The starting design is a 91-residue minibinder against a T9SS type A sorting domain-containing protein from Hymenobacter sp. Nothing here has been made or assayed, so every structure and outcome is computed.

Target sequence: MNYYRLRLLDLDHTSTYGPVATLAVACGAASAVRLLPNPATSTVQILGLRAGQTLTVYGSDGRLVYAGPATEAAHQLEISGWATGLYLLHIRQADGTLAGTHKLVKQ

Starting binder: SESIEIIFNDDGTVIIRDGKTGKILGRIKAKNEKEFHKAMIKMIMEKGENELIIAFAEVFLQNPDFFFKAFEKGNKKIIFEKLSEEELEKQ

In silico complex, binder last:
Amino acid sequence: MNYYRLRLLDLDHTSTYGPVATLAVACGAASAVRLLPNPATSTVQILGLRAGQTLTVYGSDGRLVYAGPATEAAHQLEISGWATGLYLLHIRQADGTLAGTHKLVKQ
Amino acid sequence: SESIEIIFNDDGTVIIRDGKTGKILGRIKAKNEKEFHKAMIKMIMEKGENELIIAFAEVFLQNPDFFFKAFEKGNKKIIFEKLSEEELEKQ
């Protein structure tokens, strides 16, 4: 488990100024989640999702193209209408904790 | 150390750079919060090759208001940095 910190500073002051925020992020966790196929053309199966997780997918232009609760056994995405390119797949636990991030290539 | 700096200038431009080397990772010219969010995601997707950038992406997506407030105010710097176990103990 990796931990990260955010700090907020003013540019024009001679001293550090503003609130300091510390965030704990579970990053790089060995995820059992698999995307099949990847690259994909029409459908992608997402295996290894758990109850209570949510799934969001962003395109390379920053648009949200999918959001919804995870389907445990296998979560199928229909992507035939998605533009060719790279997508960022983001998985979140029910308690708000990040569970993982994956790259999806649409052909 | 492993860090990313986000510099919010008074003129509405935003510079994202490697905290150790100063290498520019991206520049954002956005008029509003929506454009800023979109531009940040685009930069992350283009640069998301290493664990630090991926972690930054996750933090940004979880905490957009923290970044939006800095964007609105201008004249701010955000530092995103990985902590060692020793640094965690000192907090």

The binder's fourth strand pairs backbone to backbone with the target stretch from Y3 to L11. Helices 2 and 3 cover target Y4, L6 and L23, and helices 1 and 2 reach a second patch around target Y58, L88 and T101. Below, residues belong to the binder unless marked as the target's.

## Candidate 1: A57L, E58M

In helix 2, A57 grazes target L88, while E58 lies against target H90, L98 and T101 and hydrogen-bonds to the last. Computed binding is essentially unchanged, and the starting design remains the incumbent, the best so far. L57 finds no stable partner. M58 keeps target H90 and L98 but loses T101, and gains and losses elsewhere may cancel.

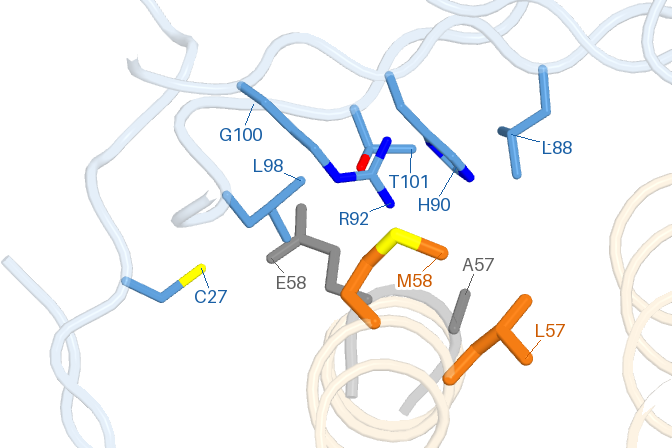
E58M and A57L near target L88, H90, L98 and T101, with old side chains gray, new ones orange and target residues blue. Dashes in these pictures mark polar contacts in a single prediction; a bond that most other predictions lack is treated as absent in the text.

## Candidate 2: I54T

I54, in helix 2, only brushes target T101. The candidate ranks level with the incumbent and is not kept. Threonine is just as marginal, suggesting that neither short, branched side chain reaches far enough to matter.

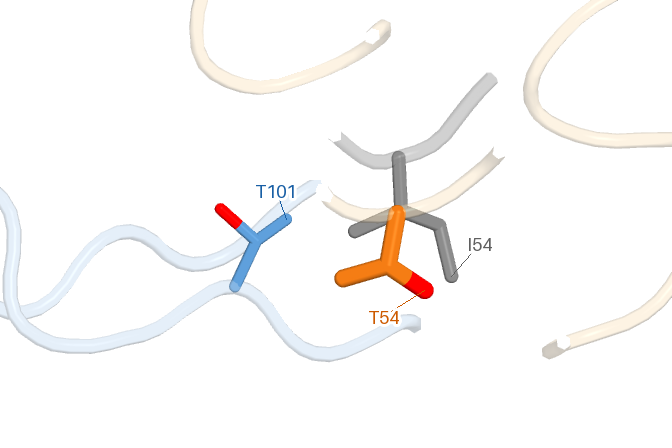
I54T beside target T101.

## Candidate 3: A55L, Q91R

A55 in helix 2 rests on target Y4, and the terminal Q91 skims target R5. The pair ranks lower, with no reliable placement on the target. Leucine could crowd a space suited to alanine, or arginine could repel target R5, but neither idea can be checked.

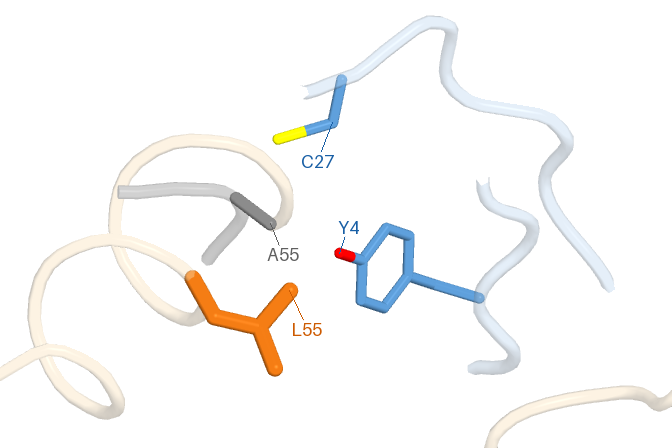
A55L overlaid on the earlier pose, with target Y4 and C27.

## Candidate 4: E49D, E51F, L61F, I78L

Loop residue E49 lightly touches target K103, as E51 in helix 2 does target Y4 and C27. L61, in the same helix, packs against target Y58 and H90, and I78 in strand 4 against target L8. Computed binding goes down. The pose is too uncertain to show which mutation is responsible.

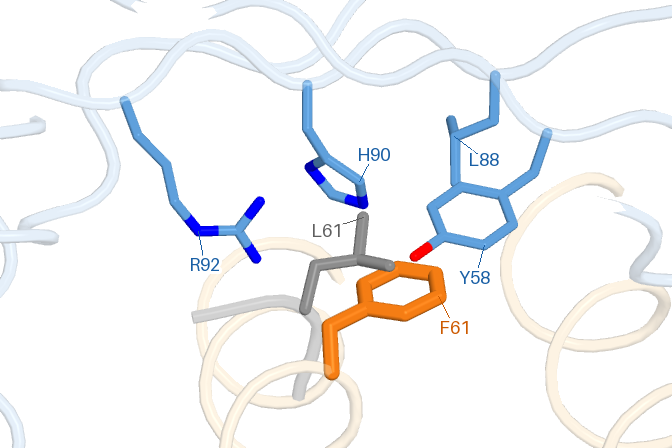
L61F with target Y58, L88, H90 and R92.

## Candidate 5: N63Y, N75I

Loop residue N63 grazes target L23. N75, in strand 4, pairs with the backbone of target L11 and hydrogen-bonds to target D12. These mutations are predicted to weaken binding, and no dependable pose emerges. Isoleucine cannot form asparagine's side-chain hydrogen bonds, one possible cost, though the added tyrosine may also matter.

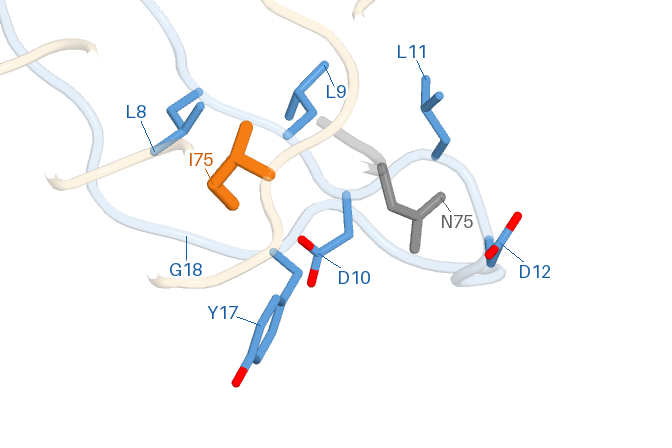
N75I overlaid on the earlier pose, with target L9, D10, L11 and D12.

## Candidate 6: L61F

L61, which contacts target Y58 and H90, now changes alone. The ranking hardly moves, and the incumbent stays. Phenylalanine trades those partners for target L88, while I79 loses its packing on target R7. This mutation by itself therefore seems not to explain candidate 4.

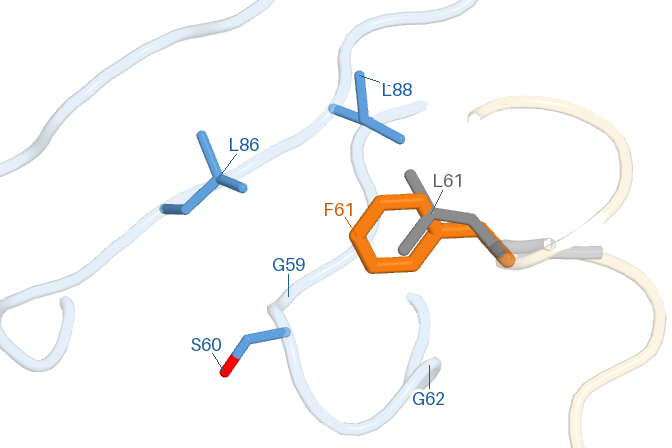
L61F near target G62, L86 and L88, with the old binder overlaid on the new pose.

## Candidate 7: I41A, L88G

I41 in helix 1 sits on target G62, and the binder's L88 in helix 4 on target Y3. Computed binding holds steady, so neither mutation is adopted. G88 nearly lets go of target Y3. A41 and I44 now meet target L86, and M45 swaps several partners for target V105, so a shift of helix 1 may offset the lost bulk.

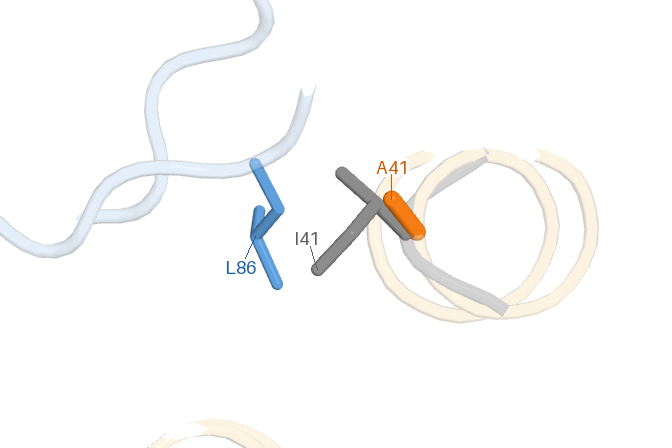
I41A beside target L86, with the old binder overlaid on the new pose.

## Candidate 8: M45K, E51Y, A55G, L83E

M45 in helix 1 nestles against target G59, S60 and L86 through L88. In helix 2, E51 skims target Y4 and C27, and A55 rests on that tyrosine. L83, just past strand 4, pairs with target Y3 and packs along Y3 to R5. The candidate ranks lower and cannot be placed with confidence. Putting charges at two hydrophobic contacts is a plausible cause, as is glycine loosening a helix.

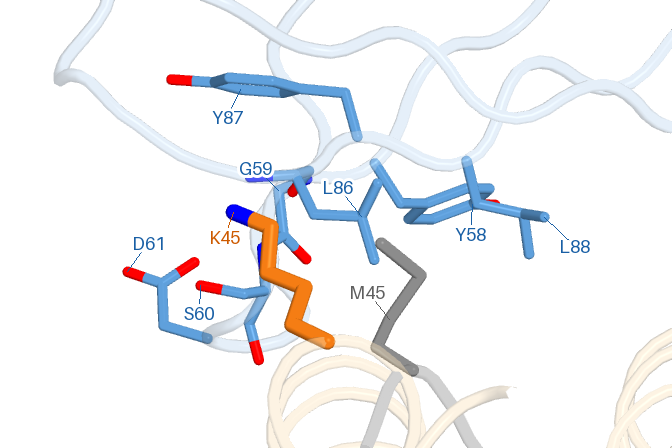
M45K overlaid on the earlier pose, with target G59, S60, L86, Y87 and L88.

## Candidate 9: H37F, I54M

H37 in helix 1 makes only glancing contact with target Y58, as I54 in helix 2 does with target T101. The modelled interface improves greatly, and this becomes the incumbent. F37 packs against target Y58, M54 reaches target T101 and K103, and E58 gains hydrogen bonds to the backbone of target A99 and G100. A nonpolar ring and a longer, flexible chain probably close two gaps, though their shares cannot be separated.

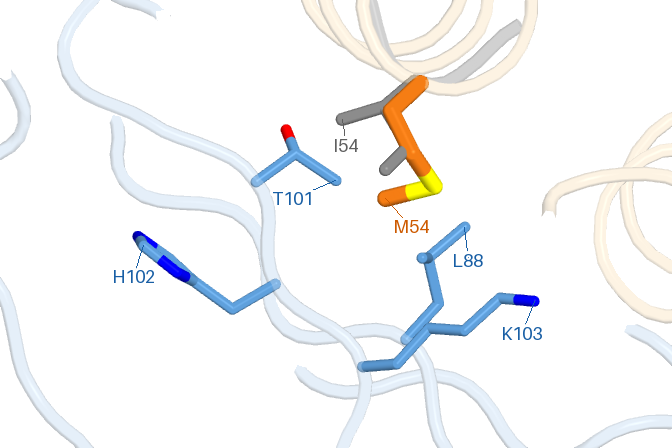
I54M with target L88, T101, H102 and K103.

## Candidate 10: F37S, K38D, K77A, Q91S

In helix 1, F37 leans on target Y58, and K38 touches target G62 near the like-charged R63. K77 in strand 4 pairs with target L9, and Q91 grazes target R5. Computed binding drops sharply. S37 and S91 have no lasting contact, and D38 only brushes target S60 and D61. A77 keeps the pairing and touches target L11. Losing the ring at 37 is a likely cost, and aspartate near target D61 may outweigh any relief from removing the lysine's charge.

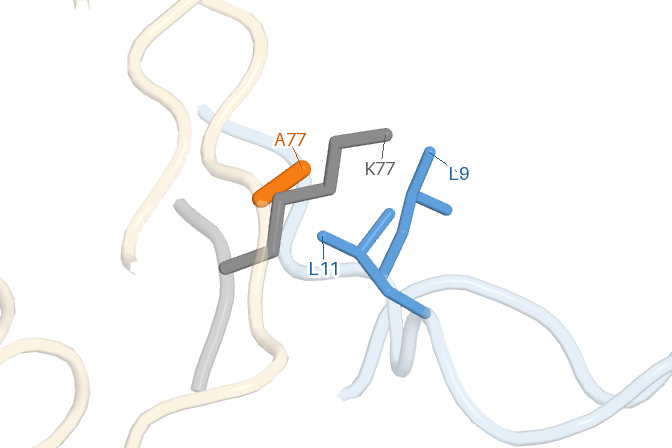
K77A with target L9 and L11.

## Candidate 11: E58Y

E58 lies along target L98, G100 and T101, hydrogen-bonding to the target backbone from A99 to T101 and to the threonine side chain. The modelled interface deteriorates badly. The tyrosine touches target H90 and A99 but makes none of those bonds, and M54, L61 and Q62 each lose a contact. Methionine was tolerated here in candidate 1, on the starting design, so the rigid ring's bulk may matter as well as the lost bonds.

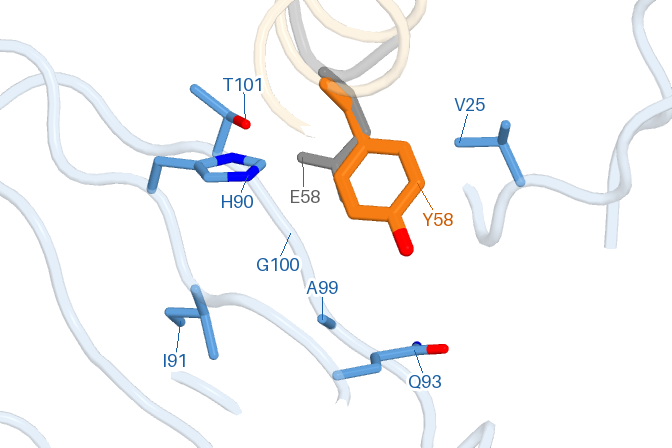
E58Y with target H90, A99, G100 and T101.

## Candidate 12: Q62H

Q62 in helix 2 hydrogen-bonds to target H90 and the backbone of target G96, and rests on target L98. The mutation is predicted to strengthen binding and is carried forward. H62 gives up the bond to target H90, keeps the other contacts, packs on target G96 and bonds through its backbone to target R92. A flat, polar ring may fit this loop more snugly than a flexible amide.

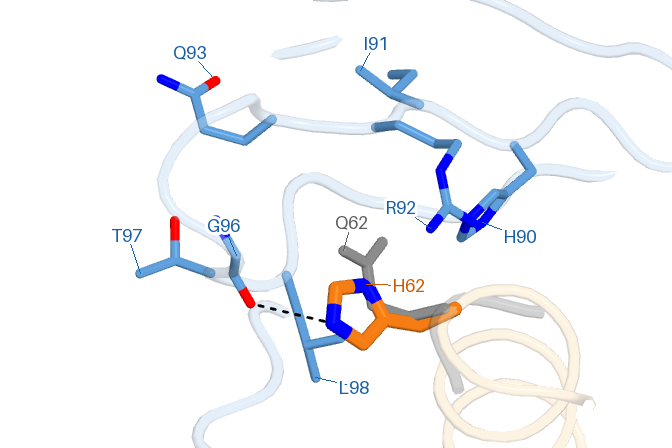
Q62H with target H90, R92, G96 and L98.

## Candidate 13: M45L, G48A, K77I, E81Q

M45 contacts target S60 and L86 through L88, and loop residue G48 makes a backbone hydrogen bond to target K103. In strand 4, K77 pairs with target L9 and touches L11, while E81 pairs with target R5 and forms salt bridges to it and R7.

The candidate ranks higher and becomes the incumbent. L45 keeps the same partners, A48 packs on target K103 in place of the bond, and I77 covers both target leucines. Q81 retains only its backbone pairing. I44 and M54 also gain target L88. Better hydrophobic packing appears to outweigh the lost salt bridges, but no single mutation can be credited.

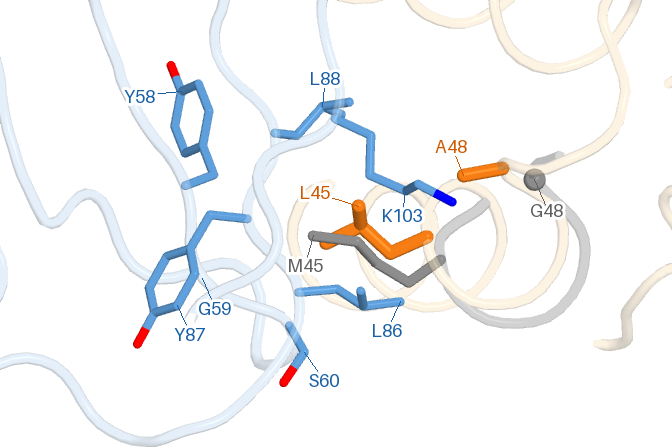
M45L and G48A with target S60, L86, Y87, L88 and K103.

## Candidate 14: F37I, E51Q, L52F, K82Y

F37 lies on target Y58. In helix 2, E51 contacts target C27 and L52 contacts target Y4, while K82 in strand 4 spans target N2 and Y4. Computed binding falls steeply. F52 and Y82 keep their partners and Q51 adds a hydrogen bond to target N2, but I37 has no steady contact. Hydrophobicity alone may not suffice at 37, although the two new rings could also crowd target Y4.

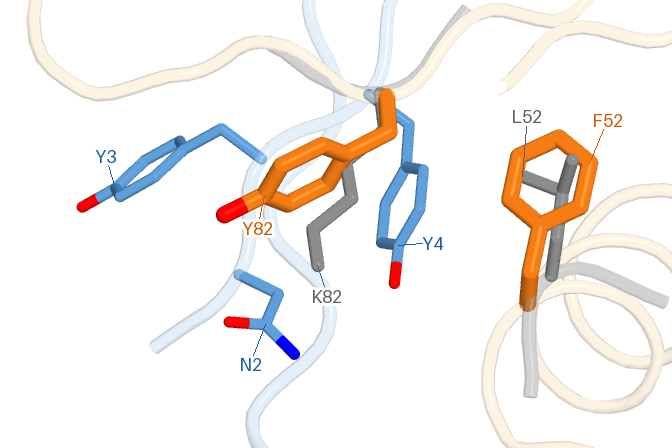
K82Y and L52F with target N2, Y3 and Y4.

## Candidate 15: F37N, L61M, F66E, I79R

F37 meets target Y58, and L61 packs on target Y58, L88 and H90, with a backbone bond to R92. F66 in helix 3 covers target L6 and L8, and I79 in strand 4 lies across target R7 and L9. The candidate ranks far lower. N37 and E66 disengage, M61 loses target L88, and R79 keeps only its backbone pairing. The lost nonpolar packing probably accounts for much of this, and R79 may also repel target R7.

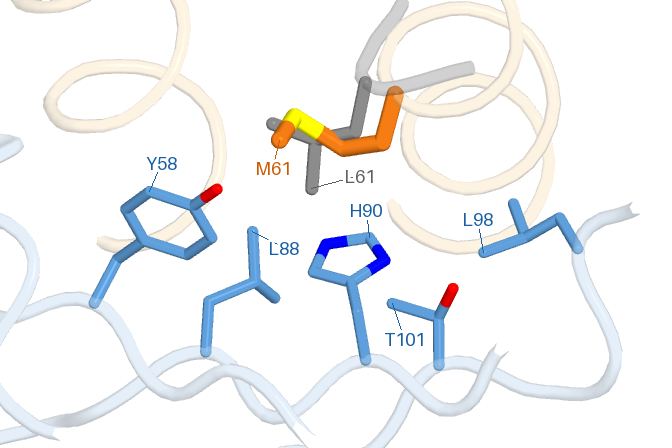
L61M with target Y58, L88 and H90.

## Candidate 16: L61M, K82R

L61 sits among target Y58, L88 and H90, and K82 against target N2 and Y4. The modelled interface deteriorates, so the incumbent stands. M61 preserves its contacts, and R82 hydrogen-bonds to target N2 while staying on Y4. M54 slips off target L88 and I78 off target L6, but the contacts offer no clear explanation.

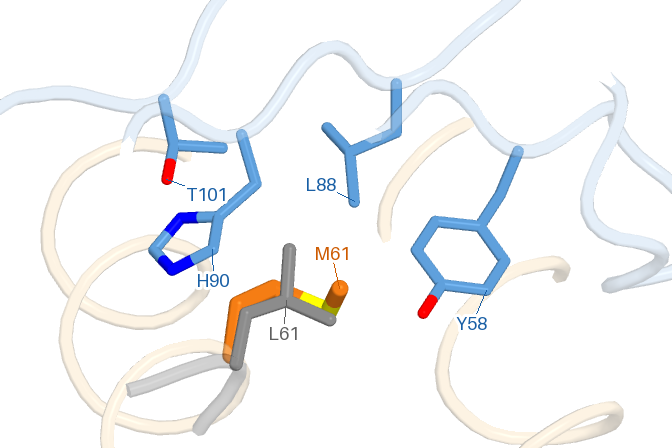
L61M with target Y58, L88, H90 and T101.

## What the target asks for

The best design is candidate 13, carrying H37F, M45L, G48A, I54M, Q62H, K77I and E81Q. It ranks far above the start, and its interface is predicted with confidence.

Final binder: SESIEIIFNDDGTVIIRDGKTGKILGRIKAKNEKEFFKAMIKMILEKAENELIMAFAEVFLHNPDFFFKAFEKGNKIIIFQKLSEEELEKQ

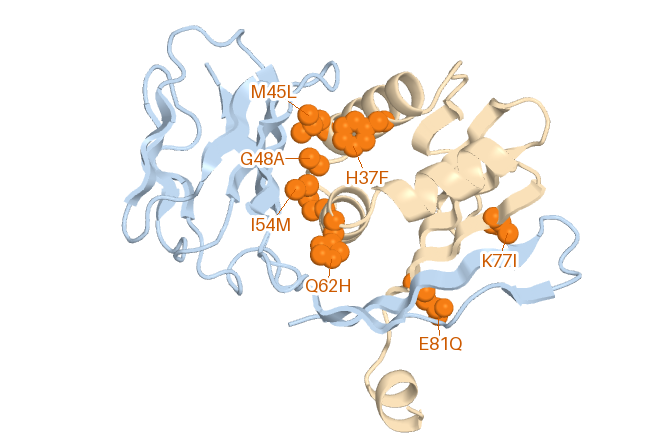
The final complex, with the target pale blue, the binder pale orange and mutated side chains as orange spheres.

The predictions favor a strand paired along target Y3 to L11, with hydrophobic side chains at binder positions 77 to 80 and 83. L52 and a small A55 cover target Y4, and F66 and F67 cover target L6. The salt bridges from position 81 appear dispensable.

On the second patch, they favor phenylalanine at 37 against target Y58, leucine at 45 and 61 around target L88, and a long, flexible methionine at 54 reaching target T101. The target loop from G96 to G100 suits polar partners, with glutamate at 58 and histidine at 62.

The clearest thing to avoid is tyrosine at 58. The predictions also disfavor giving up the ring at 37 or placing charges at 45, 66, 79 and 83, though those lessons all come from combined mutations.